How does a small helical protein grip a patch of nonpolar side chains ringed by charges? This site on a bacterial ATPase offers isoleucine, leucine and tyrosine on its strands, with acidic and basic residues all around. A minibinder has to cover that patch while accommodating polar neighbours that would otherwise face water.

Target sequence: MKINRLQFSIDIKAGKTEIWQALWNERSYRDWAGVFLDGSYAITDDWKEGSKVLFLSPDQNGIYSIIKKHIPNKIMMFEHQGNVVKGKEQPIDDETKKWSGTTELYTLTEGTGYNILTVDIDVLDEHLHFMKNTFPKALERIKNNCR

Starting binder, 94 residues: MSKEEIRKKAEETIKEIFKLFREFASTPFPEDQSEFIKAVRKFYFKMFKYLGELFEKAENEGISKEEAEKILEFAKMVLELVKKINEEVREELQ

Backbone model:
């Protein structure tokens, strides 16, 4: 099993705050994350560094992650920890250790007359084609939700 | 009700609670959320994890009828509470 670092970016003619809201507002998150799997949502007690976040499908399966870095309007970094099965966090077993500690990084930087949203994400070989094909669509959804 | 019927009702009730948590998570909250909304998020996050454990127990055919009854009664109480909380959240945002 091999881990690949992919990078995606999109230029958005919108303010940093509007882009950040389109990313992490719970309703907006469901919209763009739904491109990967319809009905995707996230829950956490807050969106601060050190907090746990569950990234879930409608059947309460998914992953639990830690927010490793959060600078509003600039950086959001998740470190993925393990699986959630029917609402219950699973221990980090031998199969989970193969991907536990992978990261997903969202960075917002300034261009001339626009902002640049960049995503750096660790992706397993078996998910490469899906991510390369799907992430650009999710980024377009985020762009379309900006005002 | 038989033990199997009680277990299935408990599972169904917990699934309905999960649906209400998902509905809350999709609510378009203002950026400066009230202390009430923040408290609900924290409560739902903790309750979600506990309900996941109870769902697993309800799926176990080996639990006693009495344990299944306790899970169902707790789930019914939580369902009614979460319905009321979600209604209050919607009213606050109007």
């Amino acid at each position: 099993m091999k881990i690949n670092r992919l990078q995606f970016s999109i230029d958005i003619k919108a303010g940093k705050t509007e882009i950040w809201q389109a990313l992490w507002n719970e309703r907006s998150y469901r919209d763009w994350a739904g491109v990967f799997l319809d009905g995707s949502y996230a829950i956490t007690d807050d969106w601060k560094e050190g907090s746990k976040v569950l990234f879930l499908s409608p059947d309460q399966n998914g992953i639990y992650s830690i927010i490793k870095k959060h600078i509003p309007n600039k950086i959001m970094m998740f470190e993925h920890q393990g699986n959630v099965v029917k609402g219950k966090e699973q221990p980090i077993d031998d199969e989970t250790k193969k991907w536990s500690g992978t990261t997903e990084l969202y960075t917002l930087t300034e261009g001339t007359g626009y902002n640049i949203l960049t995503v750096d994400i660790d992706v397993l070989d078996e998910h490469l084609h899906f991510m390369k094909n799907t992430f650009p669509k999710a980024l377009e959804r985020i762009k379309n939700n900006c005002r | 009700m038989s033990k199997e019927e009680i277990r299935k009702k408990a599972e169904e009730t917990i699934k309905e609670i999960f649906k209400l948590f998902r509905e809350f998570a999709s609510t378009p909250f203002p950026e400066d959320q009230s202390e009430f909304i923040k408290a609900v998020r924290k409560f739902y996050f903790k309750m979600f994890k506990y309900l996941g454990e109870l769902f697993e127990k309800a799926e176990n055919e080996g639990i006693s009828k009495e344990e299944a009854e306790k899970i169902l009664e707790f789930a019914k109480m939580v369902l009614e509470l979460v319905k009321k909380i979600n209604e209050e959240v919607r009213e606050e945002l109007q």

All structures and binding effects here are computed estimates that would need confirming by experiment.

## Trial 1: Lys49 to Trp

Binder Lys49, on helix 2, sits near the target's Lys52, which is also positive. Can you swap it for Trp without losing binding?

Result: Yes, binding is predicted to improve. Trp49 packs against target Lys52, Leu54 and Glu89, and binder Ala25 now meets target Tyr41. Relief of charge repulsion may matter as much as the added packing. The swap is kept.

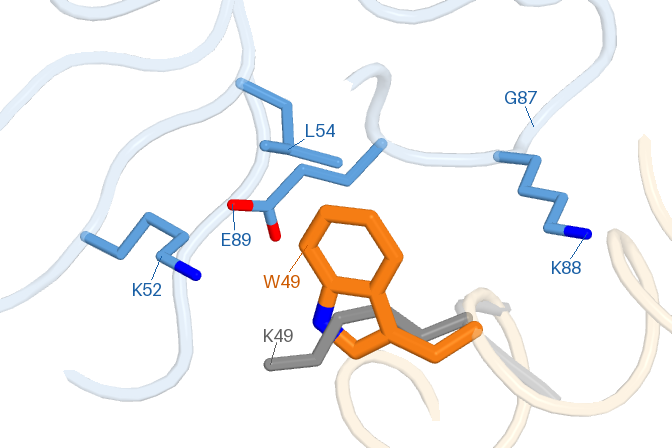
Lys49 to Trp, with the old side chain gray, the new one orange, and target Lys52, Leu54, Gly87, Lys88 and Glu89 blue. In every panel, a dashed line is a polar contact in that particular model; the discussion ignores those that don't recur across predictions.

## Trial 2: Arg22 to Phe, Phe48 to Met

Arg22, on helix 1, touches target Tyr41 and hydrogen-bonds to the Pro58 backbone. Phe48, on helix 2, covers target Ile43, Leu54, Leu56, Gln60 and Gly87. Do these swaps hold the target more firmly than the running best does?

Result: No, far less firmly by prediction, and both are dropped. No reliable bound arrangement emerges. Phe cannot make arginine's hydrogen bond and Met lacks a broad ring, so either could be responsible.

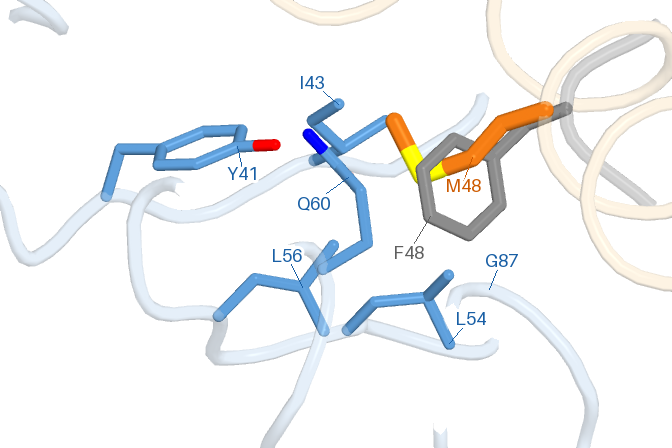
Phe48 to Met beside target Tyr41, Ile43, Leu54, Leu56, Gln60 and Gly87.

## Trial 3: Ala25 to Val

Ala25, on helix 1, rests against target Tyr41. How does predicted affinity change with Val here?

Result: It falls sharply, and Ala stays. The binder cannot be placed with confidence. Branched valine may be hard to accommodate in this version of the binder.

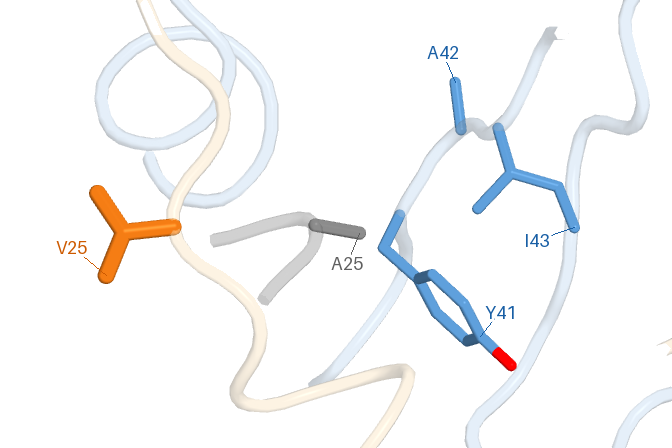
Ala25 to Val, laid onto the earlier pose, with target Tyr41, Ala42 and Ile43.

## Trial 4: Trp49 to Asn, Phe55 to Asn

On helix 2, Trp49 contacts target Lys52, Leu54 and Glu89, while Phe55 leans on target Lys86. True or false: swapping both for Asn strengthens binding?

Result: True, predicted binding improves, and both carry forward. Asn49 only grazes target Glu89, as Asn55 does target Lys86. Binder Arg22 gains a hydrogen bond to the target's Gly39 backbone, while binder Ala25 loosens from target Tyr41 and binder Phe29 loses a backbone hydrogen bond to target Asn25.

Neutral polar residues may suit this charged rim, and Asn49, like Trp, avoids the original repulsion. Neither swap can be credited alone.

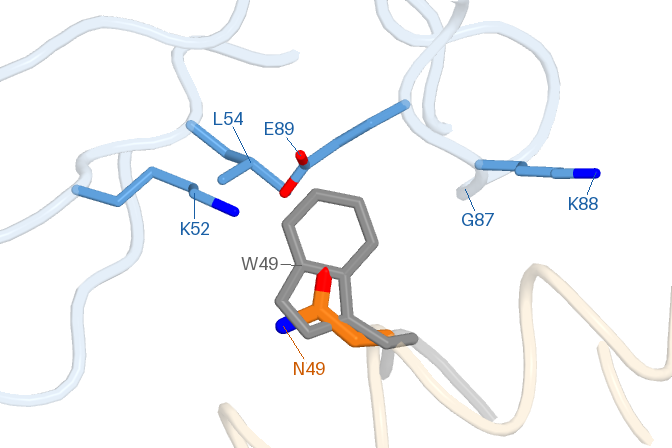
Trp49 to Asn near target Lys52, Leu54, Gly87, Lys88 and Glu89.

## Trial 5: Phe18 to Trp, Ala25 to Val

On helix 1, Phe18 touches target Gln60, and Ala25 brushes target Glu26, Tyr41, Ala42 and Ile43. Can you enlarge both without losing binding?

Result: No, binding is expected to drop steeply, so neither is kept. There is no dependable complex to inspect. Trial 3 casts suspicion on Val25, though Trp18's share is unknown.

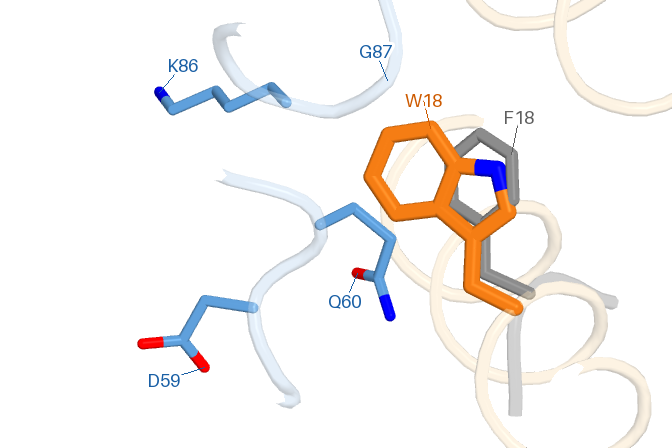
Phe18 to Trp, laid onto the earlier pose, with target Asp59, Gln60, Lys86 and Gly87.

## Trial 6: Arg22 to Leu, Glu59 to Arg

Arg22 lies against target Arg30, Gly39 and Tyr41, hydrogen-bonding to the Gly39 backbone. Glu59, on helix 2, forms a salt bridge with target Lys86. Is the target held more firmly after these swaps?

Result: No, the modelled hold is much weaker, and both are discarded. The binder finds no convincing position. Leu removes a like charge near target Arg30 but forfeits the hydrogen bond, while Arg59 would face a positive lysine. Either may hurt.

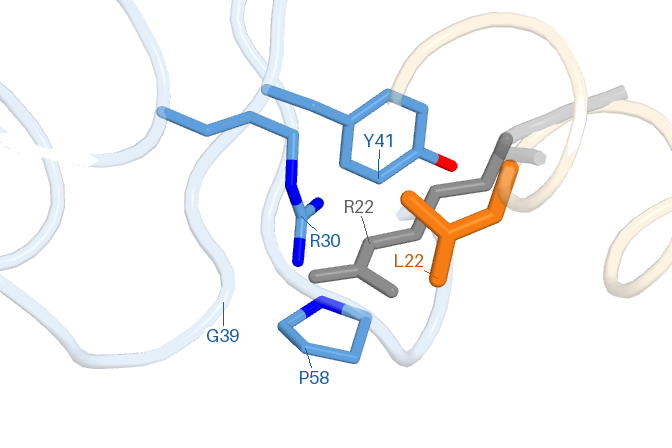
Arg22 to Leu beside target Arg30, Gly39, Tyr41 and Pro58.

## Trial 7: Ala25 to Val, Thr27 to Met

Ala25 lightly touches target Glu26 and Tyr41 through Ile43. Thr27, in the binder's following loop, has no steady partner. What happens to predicted affinity when both change?

Result: It rises, giving a new running best. Val25 packs against target Glu26 and Tyr41, and its backbone hydrogen-bonds to that of target Arg27, which Met27 only skims. Binder Arg22 leaves target Gly39 to hydrogen-bond with Gln60 and the Pro58 backbone, and binder Phe29 regains its bond to target Asn25.

Since Val25 fares badly in trials 3 and 5, its effect seems to depend on context. Met27 may let the loop settle differently, but its own contacts do not explain the reversal.

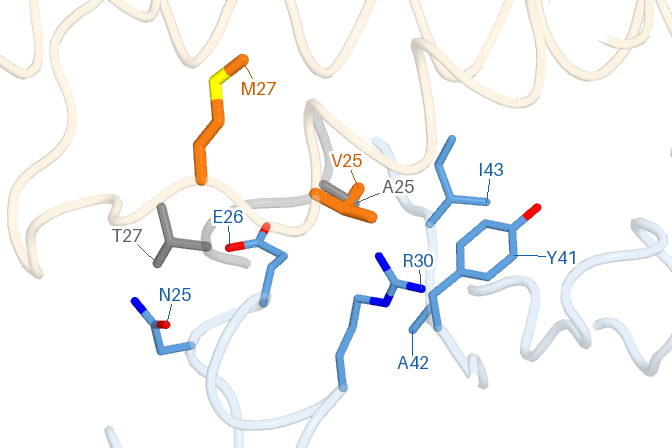
Ala25 to Val and Thr27 to Met, with target Asn25, Glu26, Arg30, Tyr41, Ala42 and Ile43.

## Trial 8: Gly62 to Glu

Gly62 lies in a binder loop with no lasting target contact. True or false: Glu here strengthens binding?

Result: False; computed binding is essentially unchanged, and Gly stays. Glu62 finds no partner either, which probably explains the indifference.

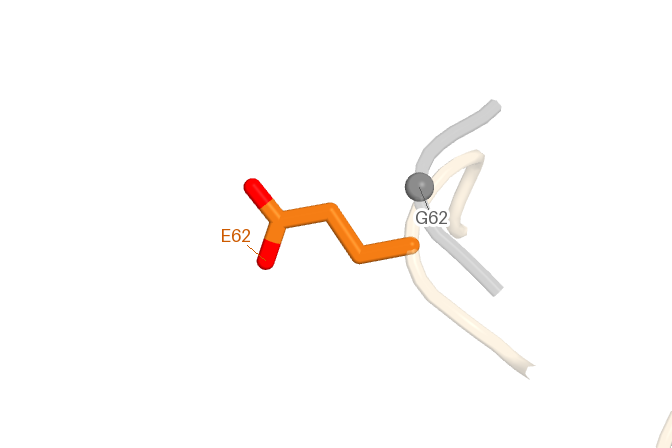
Gly62 to Glu, with no target residue close enough to draw.

## Trial 9: Phe18 to Trp, Gly62 to Glu

Phe18 rests on target Gln60, while Gly62 is off the interface. Can you make both swaps without sacrificing binding?

Result: Yes, predicted binding holds steady, though the running best is not replaced. Trp18 reaches target Lys86 and Gly87 as well as Gln60, and the backbone of binder Ser26 hydrogen-bonds to target Arg27. Glu62 stays unengaged. Extra contacts do not guarantee a gain.

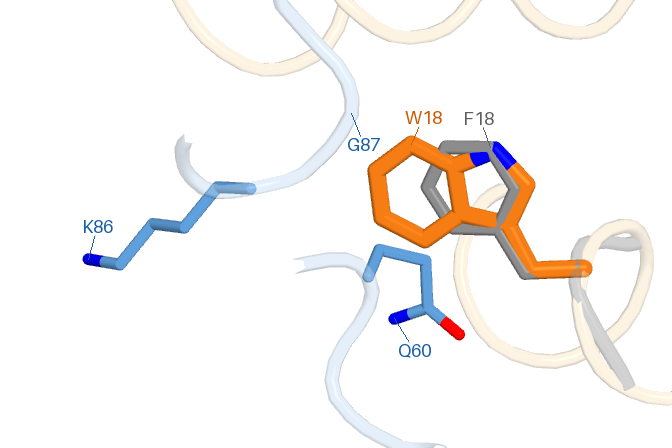
Phe18 to Trp beside target Gln60, Lys86 and Gly87.

## Trial 10: Glu11 to Lys, Phe18 to Trp

Glu11, on helix 1, has no steady target contact, and Phe18 still touches target Gln60. Does this pair grip more firmly than the running best?

Result: Yes, the predicted grip is firmer, and both are kept. Trp18 again spans target Gln60, Lys86 and Gly87, while Lys11 has no stable partner there. The contrast with trial 9 suggests that Lys11 contributes, perhaps through overall charge or helix stability, but the contacts leave this open.

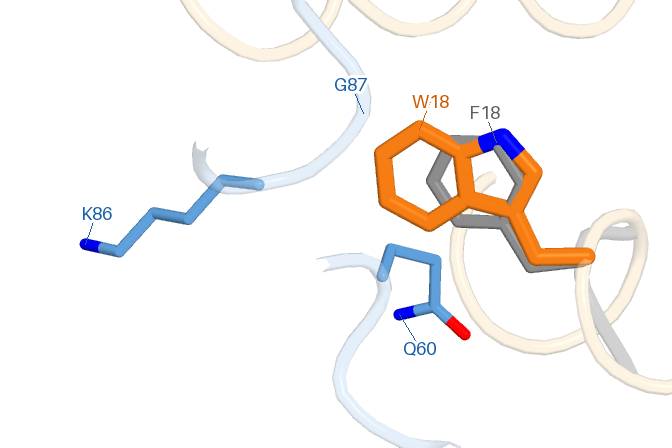
Phe18 to Trp with target Gln60, Lys86 and Gly87.

## Trial 11: Gly62 to Glu, Met77 to Lys

Neither Gly62 in its loop nor Met77 on helix 3 engages the target. How does predicted affinity respond to swapping both?

Result: It holds steady, and neither is adopted. The new residues also stay clear of the target, so their charges probably matter little to it.

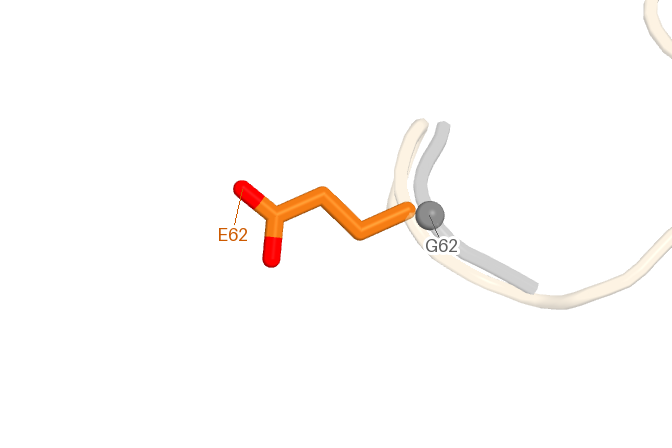
Gly62 to Glu, with no target residue in drawing range.

## Trial 12: Phe48 to Ala, Asn60 to Ser

Phe48 covers target Ile43, Leu54, Leu56, Gln60 and Gly87, whereas binder loop residue Asn60 makes no steady contact. True or false: these swaps strengthen binding?

Result: False; modelled binding gets much weaker, and both are rejected. Neither new residue holds the target, the binder shifts, and its Phe45 loses target Leu54. Removing the ring over the nonpolar patch is the likelier cause.

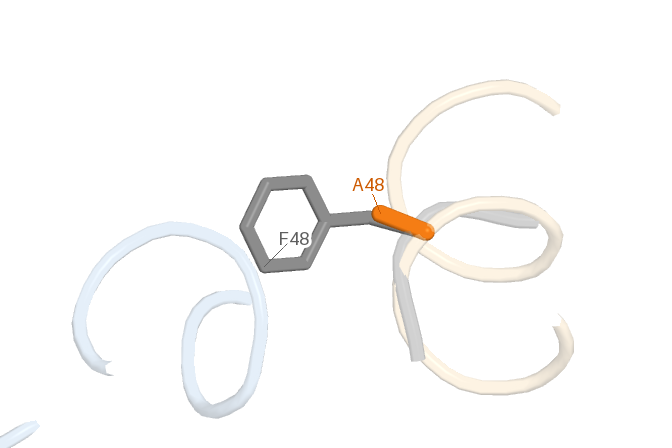
Phe48 to Ala, with the old binder laid onto the new pose and no target residue close enough to draw.

## Trial 13: Phe48 to Ala, Val78 to Ala

Phe48 sits on that same patch, and Val78, on helix 3, is off the interface. Can you trim both to Ala and keep binding?

Result: No, predicted binding drops heavily, and the running best stands. No trustworthy placement emerges. The missing ring is again suspect, although Ala78 might disturb the binder's own packing.

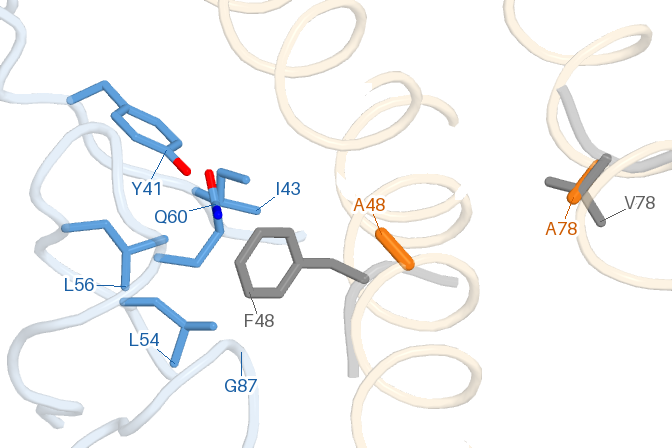
Phe48 to Ala and Val78 to Ala, laid onto the earlier pose, with target Tyr41, Ile43, Leu54, Leu56, Gln60 and Gly87.

## Trial 14: Gly62 to Glu, Val78 to Ala

Binder Gly62 and Val78 both lack steady target contacts. Does swapping them leave the target more firmly bound?

Result: No, about as firmly in the prediction, so neither carries forward. Both remain off the interface. Tolerance of Ala78 here points to the loss of Phe48 as the trouble in trial 13.

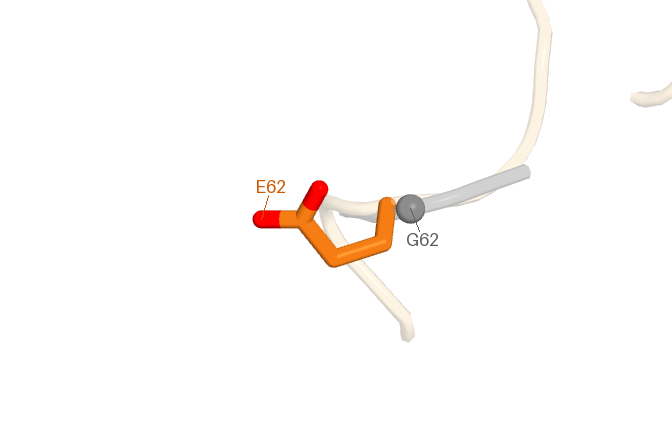
Gly62 to Glu, with no target residue near enough to show.

## Trial 15: Gly52 to Asn, Glu56 to Arg

On helix 2, Gly52 skims target Lys86, Gly87 and Lys88, and Glu56 forms a salt bridge with that Lys88. What do these swaps do to predicted affinity?

Result: It falls greatly, and both are dropped. The bound arrangement becomes uncertain. Asn may crowd the target's loop, and Arg would turn attraction into repulsion, but the two effects are not separated.

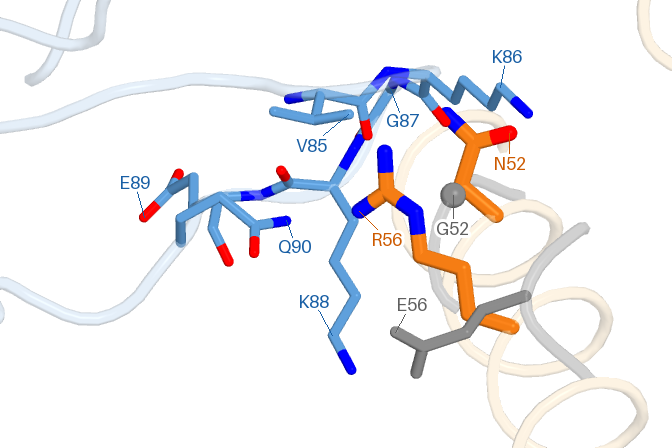
Glu56 to Arg and Gly52 to Asn, laid onto the earlier pose, with target Val85 through Gln90.

## What this target wants

The best design overall comes from trial 10 and is predicted to bind far better than the start, with a confidently modelled interface. It carries Glu11 to Lys, Phe18 to Trp, Ala25 to Val, Thr27 to Met, Lys49 to Asn and Phe55 to Asn.

Final binder: MSKEEIRKKAKETIKEIWKLFREFVSMPFPEDQSEFIKAVRKFYFKMFNYLGELNEKAENEGISKEEAEKILEFAKMVLELVKKINEEVREELQ

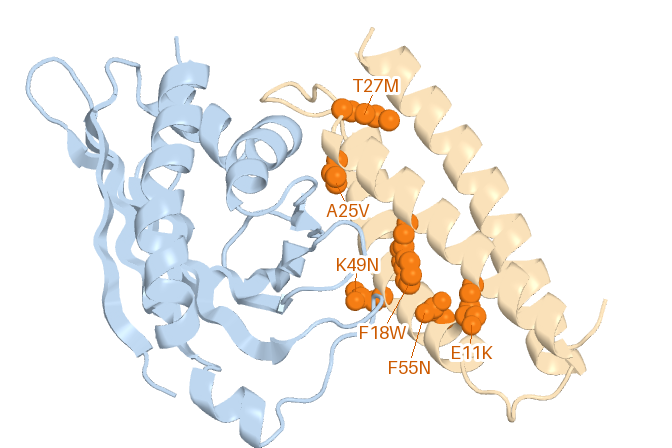
The final complex, with the target pale blue, the binder pale orange and side chains that differ from the start as orange spheres.

The predictions favor an aromatic centre, with binder Phe45 and Phe48 over target Ile43 and Leu54, and Phe48 also reaching target Leu56. Around it they favor complementary polar groups: binder Glu56 and Glu59 facing target Lys88 and Lys86, binder Arg41 facing target Glu26, and binder Arg22 donating hydrogen bonds. Phe45 and Arg41 are never swapped, so their roles rest on modelled contacts alone.

At the rim, neutral Asn suits binder positions 49 and 55 as a pair. Likewise, Val25 is favored together with Met27, and Trp18 together with Lys11. The predictions argue against shrinking Phe48, making position 22 nonpolar, setting positive charges opposite the target's lysines and, more tentatively, enlarging Gly52. The swaps tried at binder positions 62, 77 and 78 offer no predicted gain.